Side-chain replacements in an antibody Fv against a bacterial ROK family protein

The target was a bacterial ROK family protein, possibly a single domain of it: MPNLGFDIGGTNLRVLRLNDDGSSSALQQQQHPNEPEAIISIVVKLARTLIQETTESITTIGVGCAGHVLPTGVIKSSPNLPNFIDFPLKQILEEEIQTQVLVENDANCSAWAEYQIGAG

The starting Fv, with heavy chain (HC) and light chain (LC) each numbered sequentially: VH: QVQLQQSGPRLVRPSQTLSLTCAISGDSISSSRSRWSWIRQSPSRGLEWLGRTEYNGSWNNYYAVSVKSRITVNPDTSRNQFTLQLNSVTPEDTALYYCARLVFLEDYGVAFDYWGQGTLVTVSS VL: QSALTQPASVSGSPGQSITISCTGTSSRPFLLIDLSWYQQHPDKAPKVLLYDVSKRPSGVSSRFSGSKSGNTASLTISGLQAEDQADYHCSSYRFGGPSVFGGGTKLTVL

Structure prediction before any mutation:
């Protein structure tokens, strides 16, 4: 189960901390220029920062992305992120962060978070 | 102010072990934002990162592939220092050796912000 | 060979601007995420000049600036001064893995 979540939208990126009790807290939201290198840089820097700053072990990172996500963590296509075509998001992030990454469809990620939190 | 003070022999014979010490003042070797590194410099290879030790709930070490079979970097928390041991040296290990702090900065960034004074080690018969 | 490539030497006259490049290998397209620059005068340890591509530590002159385009980072020194004559190194950090240095660039001030 992910300890840290990233939700990559078409213009905004949101970071969530996921606790063992199923609760979550929004850590921050920021804009991105909808370019793969910039999005990767933002995610990698935030993840590295949070791993270094917390006393809690972060063992898995979840990434939500709208579009067609293959089981391998490759983004086949994304309507809101048009330059994410056959994009190996899981592999790139795991290589740069050295932490397990799970890539999910944004809709699935939102529904999963609401079930985990209950009312949210 | 962080300071890194190096000590160790300047002449080592081939096949022996090169051993250097880096004493830290102004920071803790167990700081989660700091990584403690050894780097060497020669005219033929420029700056060459050798390895580091770091603490994040446990001690982890990372080594350059070129020296991985011969190198050990050890923290000593009681003396707030760390050591380099490089086994089975040859004349090609002749270089200026530095210890350095690699720090993860609060406004994001990673840099070697403090360096030891350098130790020129000659490997020769 | 290093994954970061720098020119071996550059030169300039006092008052000019010069740029030193640092290019990552194409097999590592995100190598420049955590890129830093170091200045090294003869017989001295390197000193951090820039981190995170373009950020200056306290005490570093605004004459030093950094940028990145594609897979190439650049260090620019404006208003070149005699004391800028030094070696310049770029470095990339890999979280949970090795760091790497470029081959270094000797700057000569004419």
């Amino acid at each position: 189960m992910p300890n840290l979540g990233f939700d990559i939208g078409g213009t905004n990126l949101r970071v969530l901390r996921l606790n063992d009790d199923g609760s979550s807290s929004a850590l921050q939201q920021q804009q991105h220029p909808n370019e793969p290198e910039a999005i990767i840089s933002i995610v990698v820097k935030l993840a590295r920062t949070l791993i270094q700053e917390t006393t809690e072990s972060i063992t898995t990172i979840g990434v939500g992305c709208a579009g067609h996500v293959l089981p391998t963590g490759v983004i086949k296509s994304s309507p809101n992120l048009p330059n994410f075509i056959d994009f190996p998001l899981k592999q790139i992030l795991e290589e740069e962060i050295q932490t397990q990454v799970l890539v999910e469809n944004d809709a699935n990620c939102s529904a999963w978070a609401e079930y985990q939190i209950g009312a949210g | 102010q962080v300071q890194l003070q190096q000590s160790g022999p300047r002449l080592v014979r081939p096949s022996q072990t090169l051993s250097l010490t880096c004493a830290i003042s102004g920071d803790s070797i167990s700081s989660s934002r700091s990584r403690w590194s050894w780097i060497r410099q020669s005219p033929s290879r420029g700056l060459e990162w050798l390895g580091r030790t770091e603490y994040n709930g446990s001690w982890n070490n990372y080594y350059a592939v070129s020296v991985k079979s011969r190198i050990t970097v050890n923290p000593d928390t009681s003396r707030n220092q760390f050591t380099l041991q490089l086994n089975s040296v040859t004349p090609e290990d002749t270089a200026l050796y530095y210890c350095a702090r690699l720090v993860f900065l609060e406004d994001y960034g990673v840099a070697f912000d403090y360096w030891g004074q350098g130790t020129l080690v000659t490997v020769s018969s | 060979q290093s994954a970061l490539t720098q020119p071996a030497s550059v030169s300039g006259s006092p008052g000019q601007s010069i740029t030193i490049s640092c290019t990552g290998t194409s097999s590592r397209p995100f190598l420049l995420i955590d890129l830093s620059w170091y200045q090294q005068h003869p017989d001295k340890a390197p000193k951090v000049l820039l981190y995170d591509v373009s950020k200056r530590p306290s005490g570093v002159s605004s004459r030093f600036s950094g940028s990145k385009s594609g897979n190439t980072a650049s260090l620019t020194i404006s208003g070149l001064q005699a004391e800028d004559q030094a070696d310049y190194h770029c470095s990339s950090y890999r979280f949970g893995g090795p760091s790497v240095f470029g081959g270094g660039t000797k700057l000569t001030v004419l």

Every structure and outcome here came from computational prediction, and none was measured at the bench.

The first variant replaced G with K at LC position 96, in CDR-L3, and predicted affinity rose. The starting Fv could not be placed reliably on the target, whereas the variant rested its new lysine against Q98 in a target loop. A long side chain may have supplied reach that glycine lacked, and its positive charge may have suited the acidic target residues E95 and E96 nearby. This variant became the reference.

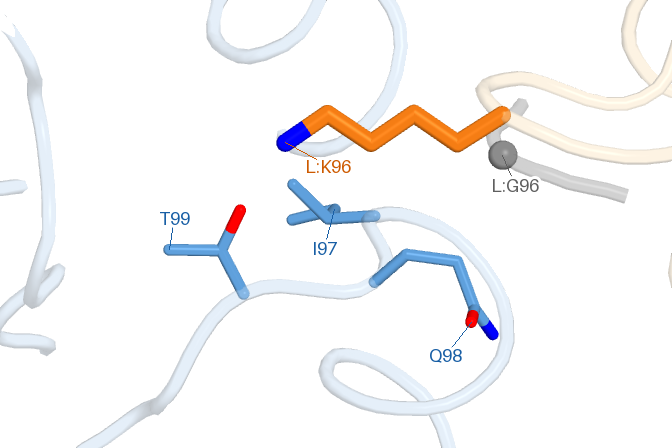
G to K at LC position 96, with the old residue in gray, the new one in orange, and target I97, Q98 and T99 in blue. The close-ups each come from a single predicted structure, whose polar contacts are dashed; the text goes by what most predictions agree on, which may be fewer bonds.

With R to L at HC position 35, in CDR-H1, computed binding went up. The arginine had hydrogen bonded to target Q52, which the leucine only grazed. Around it, the HC S32 backbone gained a hydrogen bond to Q52, HC F104 met target T49, and LC D34 met target R48. Meanwhile HC N56 lost its bond to the target I51 backbone, and LC F95 left Q52. The benefit probably came from this resettling of the neighbors. The leucine joined LC K96 in the reference.

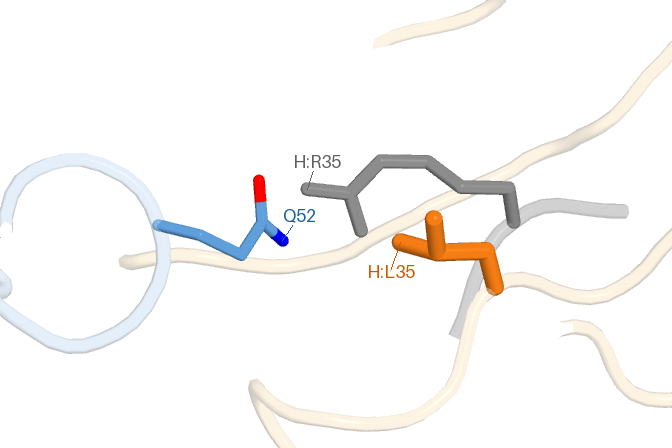
R to L at HC position 35, shown with target Q52.

Replacing F with K at LC position 95, in CDR-L3, lowered predicted affinity. The ring had lain against target R48, I51 and I97. Lysine kept only I51 of these and added a hydrogen bond to target Q52. HC L35 also reached Q52 and HC N56 regained its bond to I51, but the HC Y108 backbone lost its hydrogen bond to R48. The new contacts apparently could not make up for removing a ring from a largely nonpolar patch.

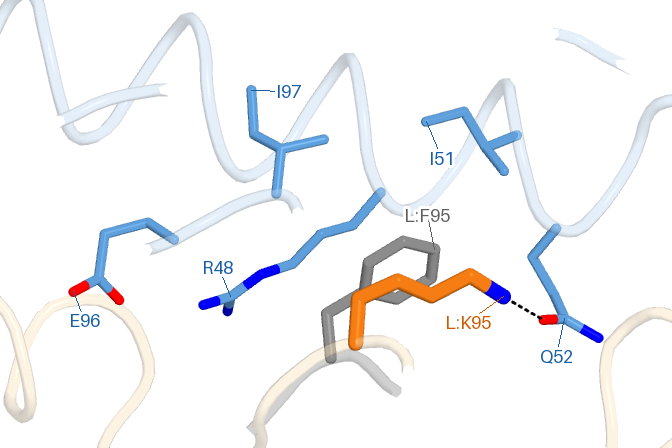
F to K at LC position 95, with target R48, I51, Q52 and I97.

Y to H at HC position 108, in CDR-H3, left computed binding about level. Tyrosine had touched target Q28, L46 and T49 and hydrogen bonded to Q28. Histidine gave up Q28, but touched target K45, bonded to T49, and preserved both the L46 contact and the backbone bond to target R48. The trade seemed even, and the reference kept its tyrosine.

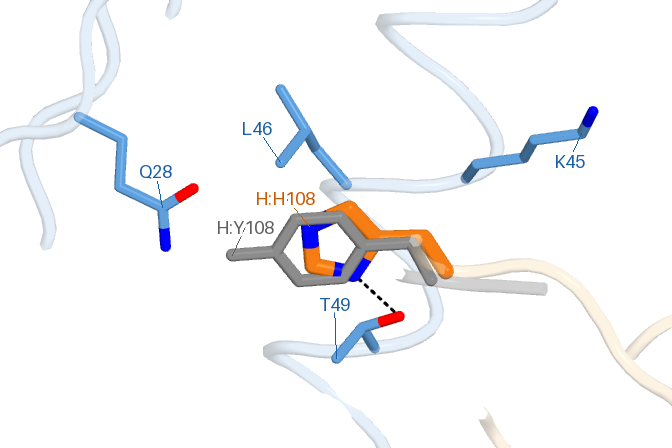
Y to H at HC position 108, among target Q28, K45, L46 and T49.

After F to D at LC position 95, predicted affinity fell steeply. Where phenylalanine had covered target R48, I51 and I97, there was no longer a dependable model of the complex to inspect. A short, charged side chain would probably be costly to bury beside isoleucines, even with an arginine close by.

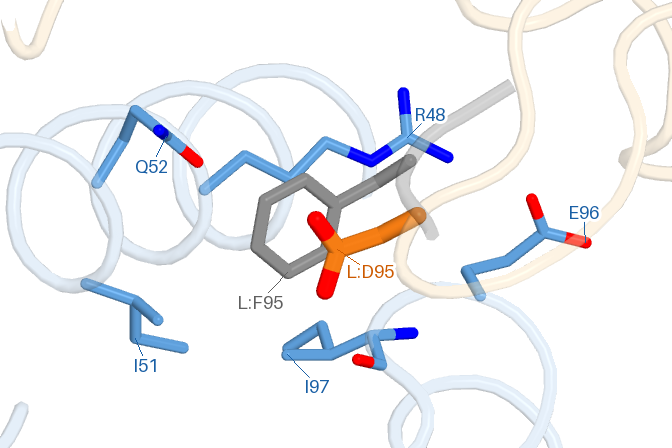
F to D at LC position 95, with target R48, I51, E96 and I97.

The replacement of F with Q at HC position 104, in CDR-H3, brought computed binding down. Phenylalanine had stretched along the target helix over R48, T49 and Q52, while glutamine merely brushed Q52. LC I33 also came away from target K45, and LC D34 from R48. A flexible amide seemed a poor substitute for a broad, flat ring against these side chains.

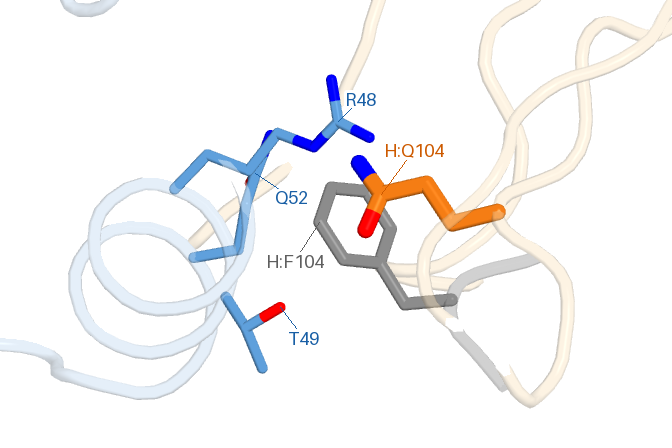
F to Q at HC position 104, beside target R48, T49 and Q52.

When Y became W at HC position 108, predicted affinity fell. Tryptophan still touched target Q28, L46 and T49, but the side-chain hydrogen bond to Q28 and the backbone bond to target R48 both disappeared, as did the contact between LC D34 and R48. Since histidine had been tolerated without Q28, the likelier cost was that the bulkier ring disturbed the fit around R48.

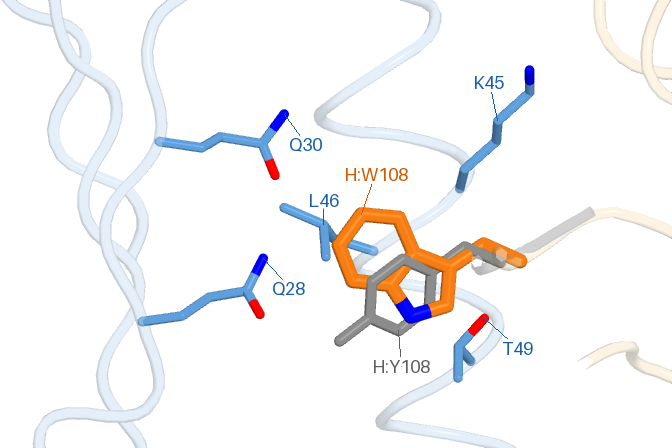
Y to W at HC position 108, with target Q28, K45, L46 and T49.

F to Y at LC position 95 sent computed binding far down. Tyrosine sat against target R48, I51 and I97 just as phenylalanine had, so the contacts did not explain the loss. One possibility is that the added hydroxyl was crowded, or shielded from water without a hydrogen-bonding partner.

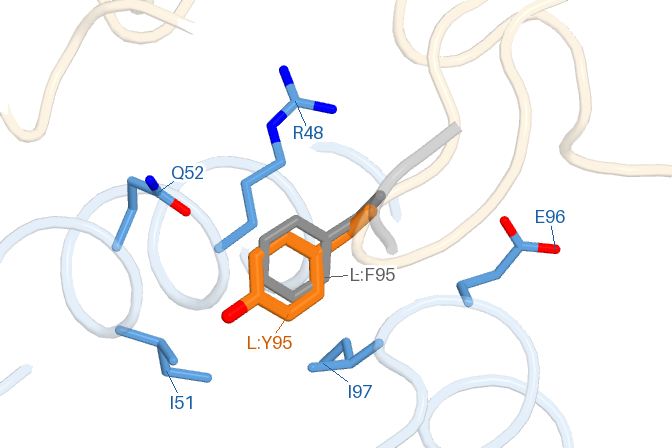
F to Y at LC position 95, alongside target R48, I51 and I97.

With G to D at HC position 109, in CDR-H3, predicted affinity hardly moved. Glycine had only skimmed target R48, and aspartate formed a salt bridge with target K45. However, LC I33 shifted from K45 to target I40, and LC D34 stopped resting against R48. That rearrangement, or the cost of stripping water from the charges, may have cancelled the bridge. The reference retained glycine.

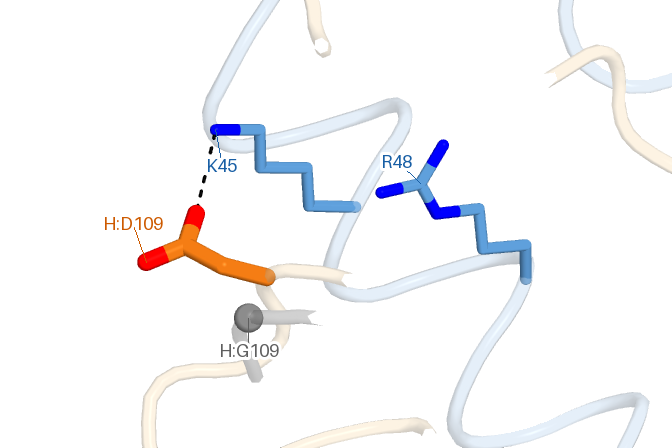
G to D at HC position 109, near target K45 and R48.

Changing F to S at HC position 104 made computed binding go down. Of target R48, T49 and Q52, which the ring had covered, serine kept only a faint touch on Q52. LC F95 moved onto Q52, but the HC S32 backbone lost its hydrogen bond there. Together with the glutamine variant, this suggested a need for a large nonpolar surface at position 104.

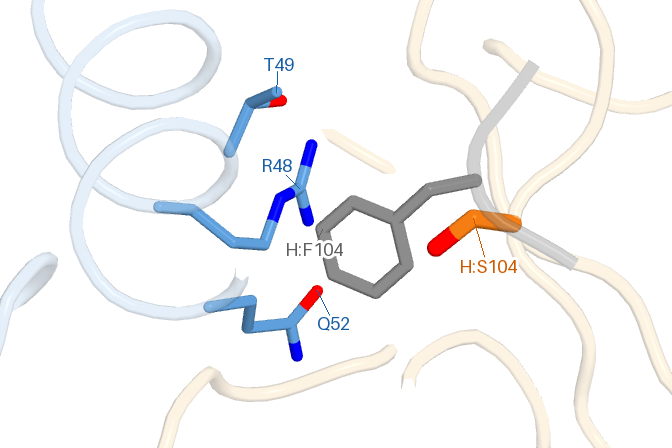
F to S at HC position 104, with target R48, T49 and Q52.

G to Q at HC position 57, in CDR-H2, made little difference to predicted affinity. Glycine had scarcely reached target T55. Glutamine lay against target T55 and E56 and hydrogen bonded to target S57 and the backbone of T54 and E56, while HC N56 bonded to the target I51 backbone. These polar bonds may simply have replaced similar ones to water. The replacement was not carried forward.

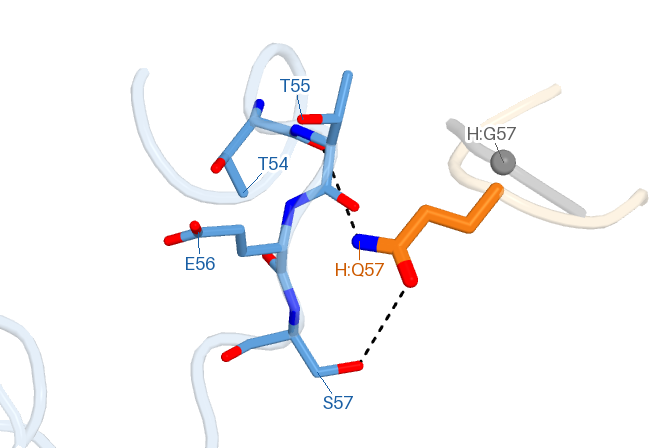
G to Q at HC position 57, next to target T54, T55, E56 and S57.

On replacing L with P at LC position 31, in CDR-L1, predicted affinity rose. Leucine had made no lasting target contact, and proline came only marginally within reach of target E37. The larger changes were next door: LC P29 settled against target I92, and LC F30 left target E96 for P36 and F87, although LC D34 no longer leaned on target R48. Proline restricts the backbone, so it plausibly held the loop in a shape that steered F30 onto nonpolar surface. This variant became the reference.

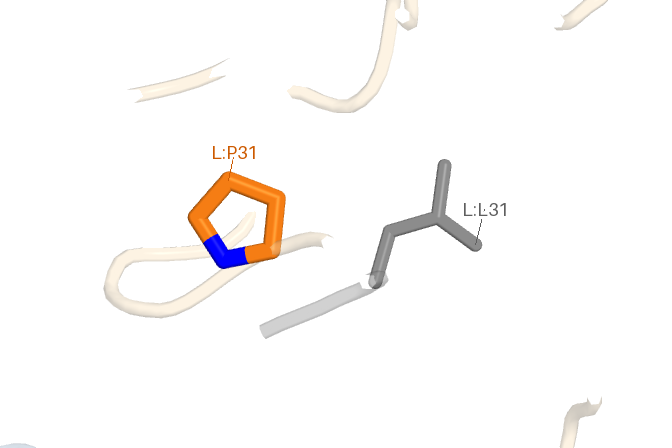
L to P at LC position 31, with no target residue close enough to draw.

K to D at LC position 96 drove computed binding sharply down. Lysine had rested on target Q98, but with aspartate no trustworthy arrangement of the complex emerged. Repulsion from target E95 and E96 was a plausible cause, though the replacement shortened the side chain as well as reversing its charge.

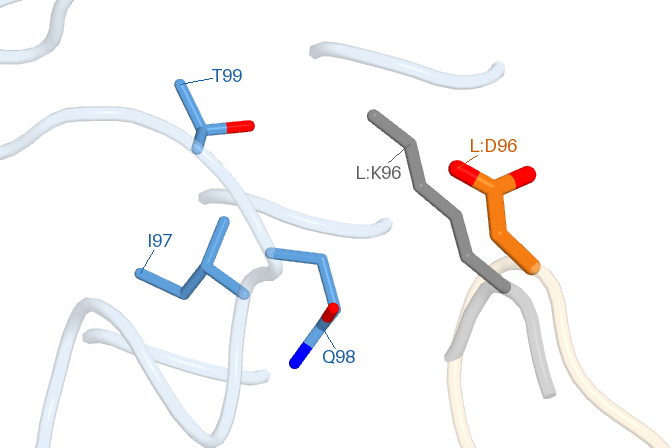
K to D at LC position 96, beside target I97, Q98 and T99.

After S to N at HC position 31, in CDR-H1, predicted affinity stayed about where it was. Neither residue engaged the target consistently, so exchanging one small polar group for another presumably left the interface alone. Serine remained in the reference.

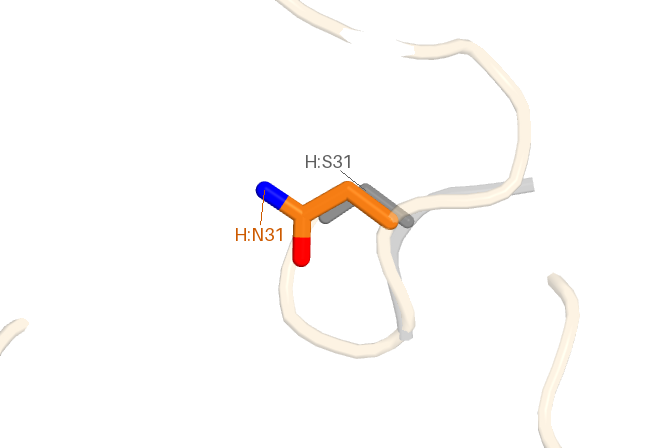
S to N at HC position 31, with no target residue near enough to show.

With K to V at LC position 96, computed binding went down a long way. Valine still touched target Q98, but close packing was lost elsewhere: HC R33 against target E53, HC F104 against target R48, and LC D52 against target K45. Touching Q98 was evidently not enough. Glycine, aspartate and valine all lacked both the length and the positive charge of lysine, so either property could have mattered.

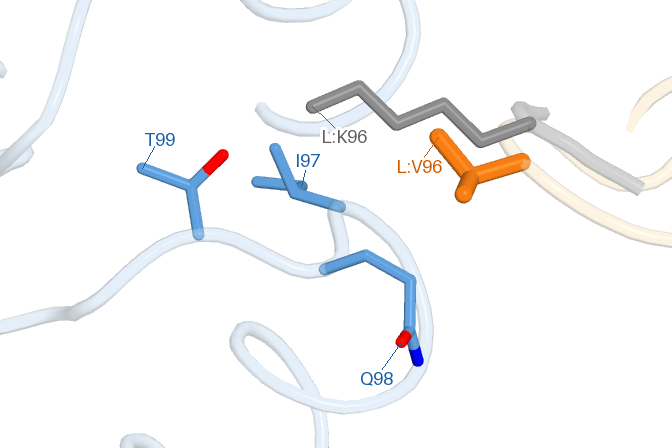
K to V at LC position 96, with target I97, Q98 and T99.

The best design combined G to K at LC position 96, R to L at HC position 35 and L to P at LC position 31, with a confidently modelled interface and predicted affinity far above the start: VH: QVQLQQSGPRLVRPSQTLSLTCAISGDSISSSRSLWSWIRQSPSRGLEWLGRTEYNGSWNNYYAVSVKSRITVNPDTSRNQFTLQLNSVTPEDTALYYCARLVFLEDYGVAFDYWGQGTLVTVSS VL: QSALTQPASVSGSPGQSITISCTGTSSRPFPLIDLSWYQQHPDKAPKVLLYDVSKRPSGVSSRFSGSKSGNTASLTISGLQAEDQADYHCSSYRFKGPSVFGGGTKLTVL

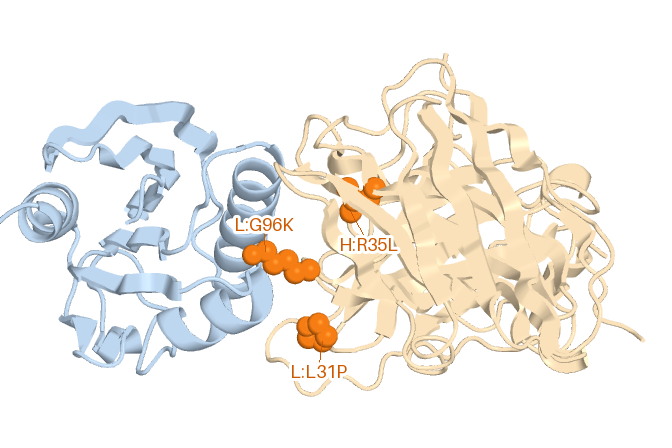
The whole final complex, with the target in pale blue, the binder in pale orange, and side chains that differ from the start as orange spheres.

For this target, the predictions favored aromatic side chains along the helix spanning K45 to Q52. That meant phenylalanine at HC 104, phenylalanine at LC 95, where even tyrosine was very costly, and tyrosine or histidine at HC 108 with its backbone bond to target R48 intact. They also favored lysine at LC 96 beside target Q98, along with leucine at HC 35 and proline at LC 31, which seemed to work by positioning their neighbors, notably LC F30 on target P36, I40, F87 and I92.

Salt bridges completed the modelled interface, though none was varied directly: HC R33 paired with target E53, and LC R28, D34, D52, K68 and R94 paired with target E96, R48, K45, E37 and E95, respectively. Extra polar contacts from HC 57 or 109 brought no predicted gain. The predictions argued against polar or charged replacements at HC 104 and LC 95, tryptophan at HC 108, and short or acidic residues at LC 96.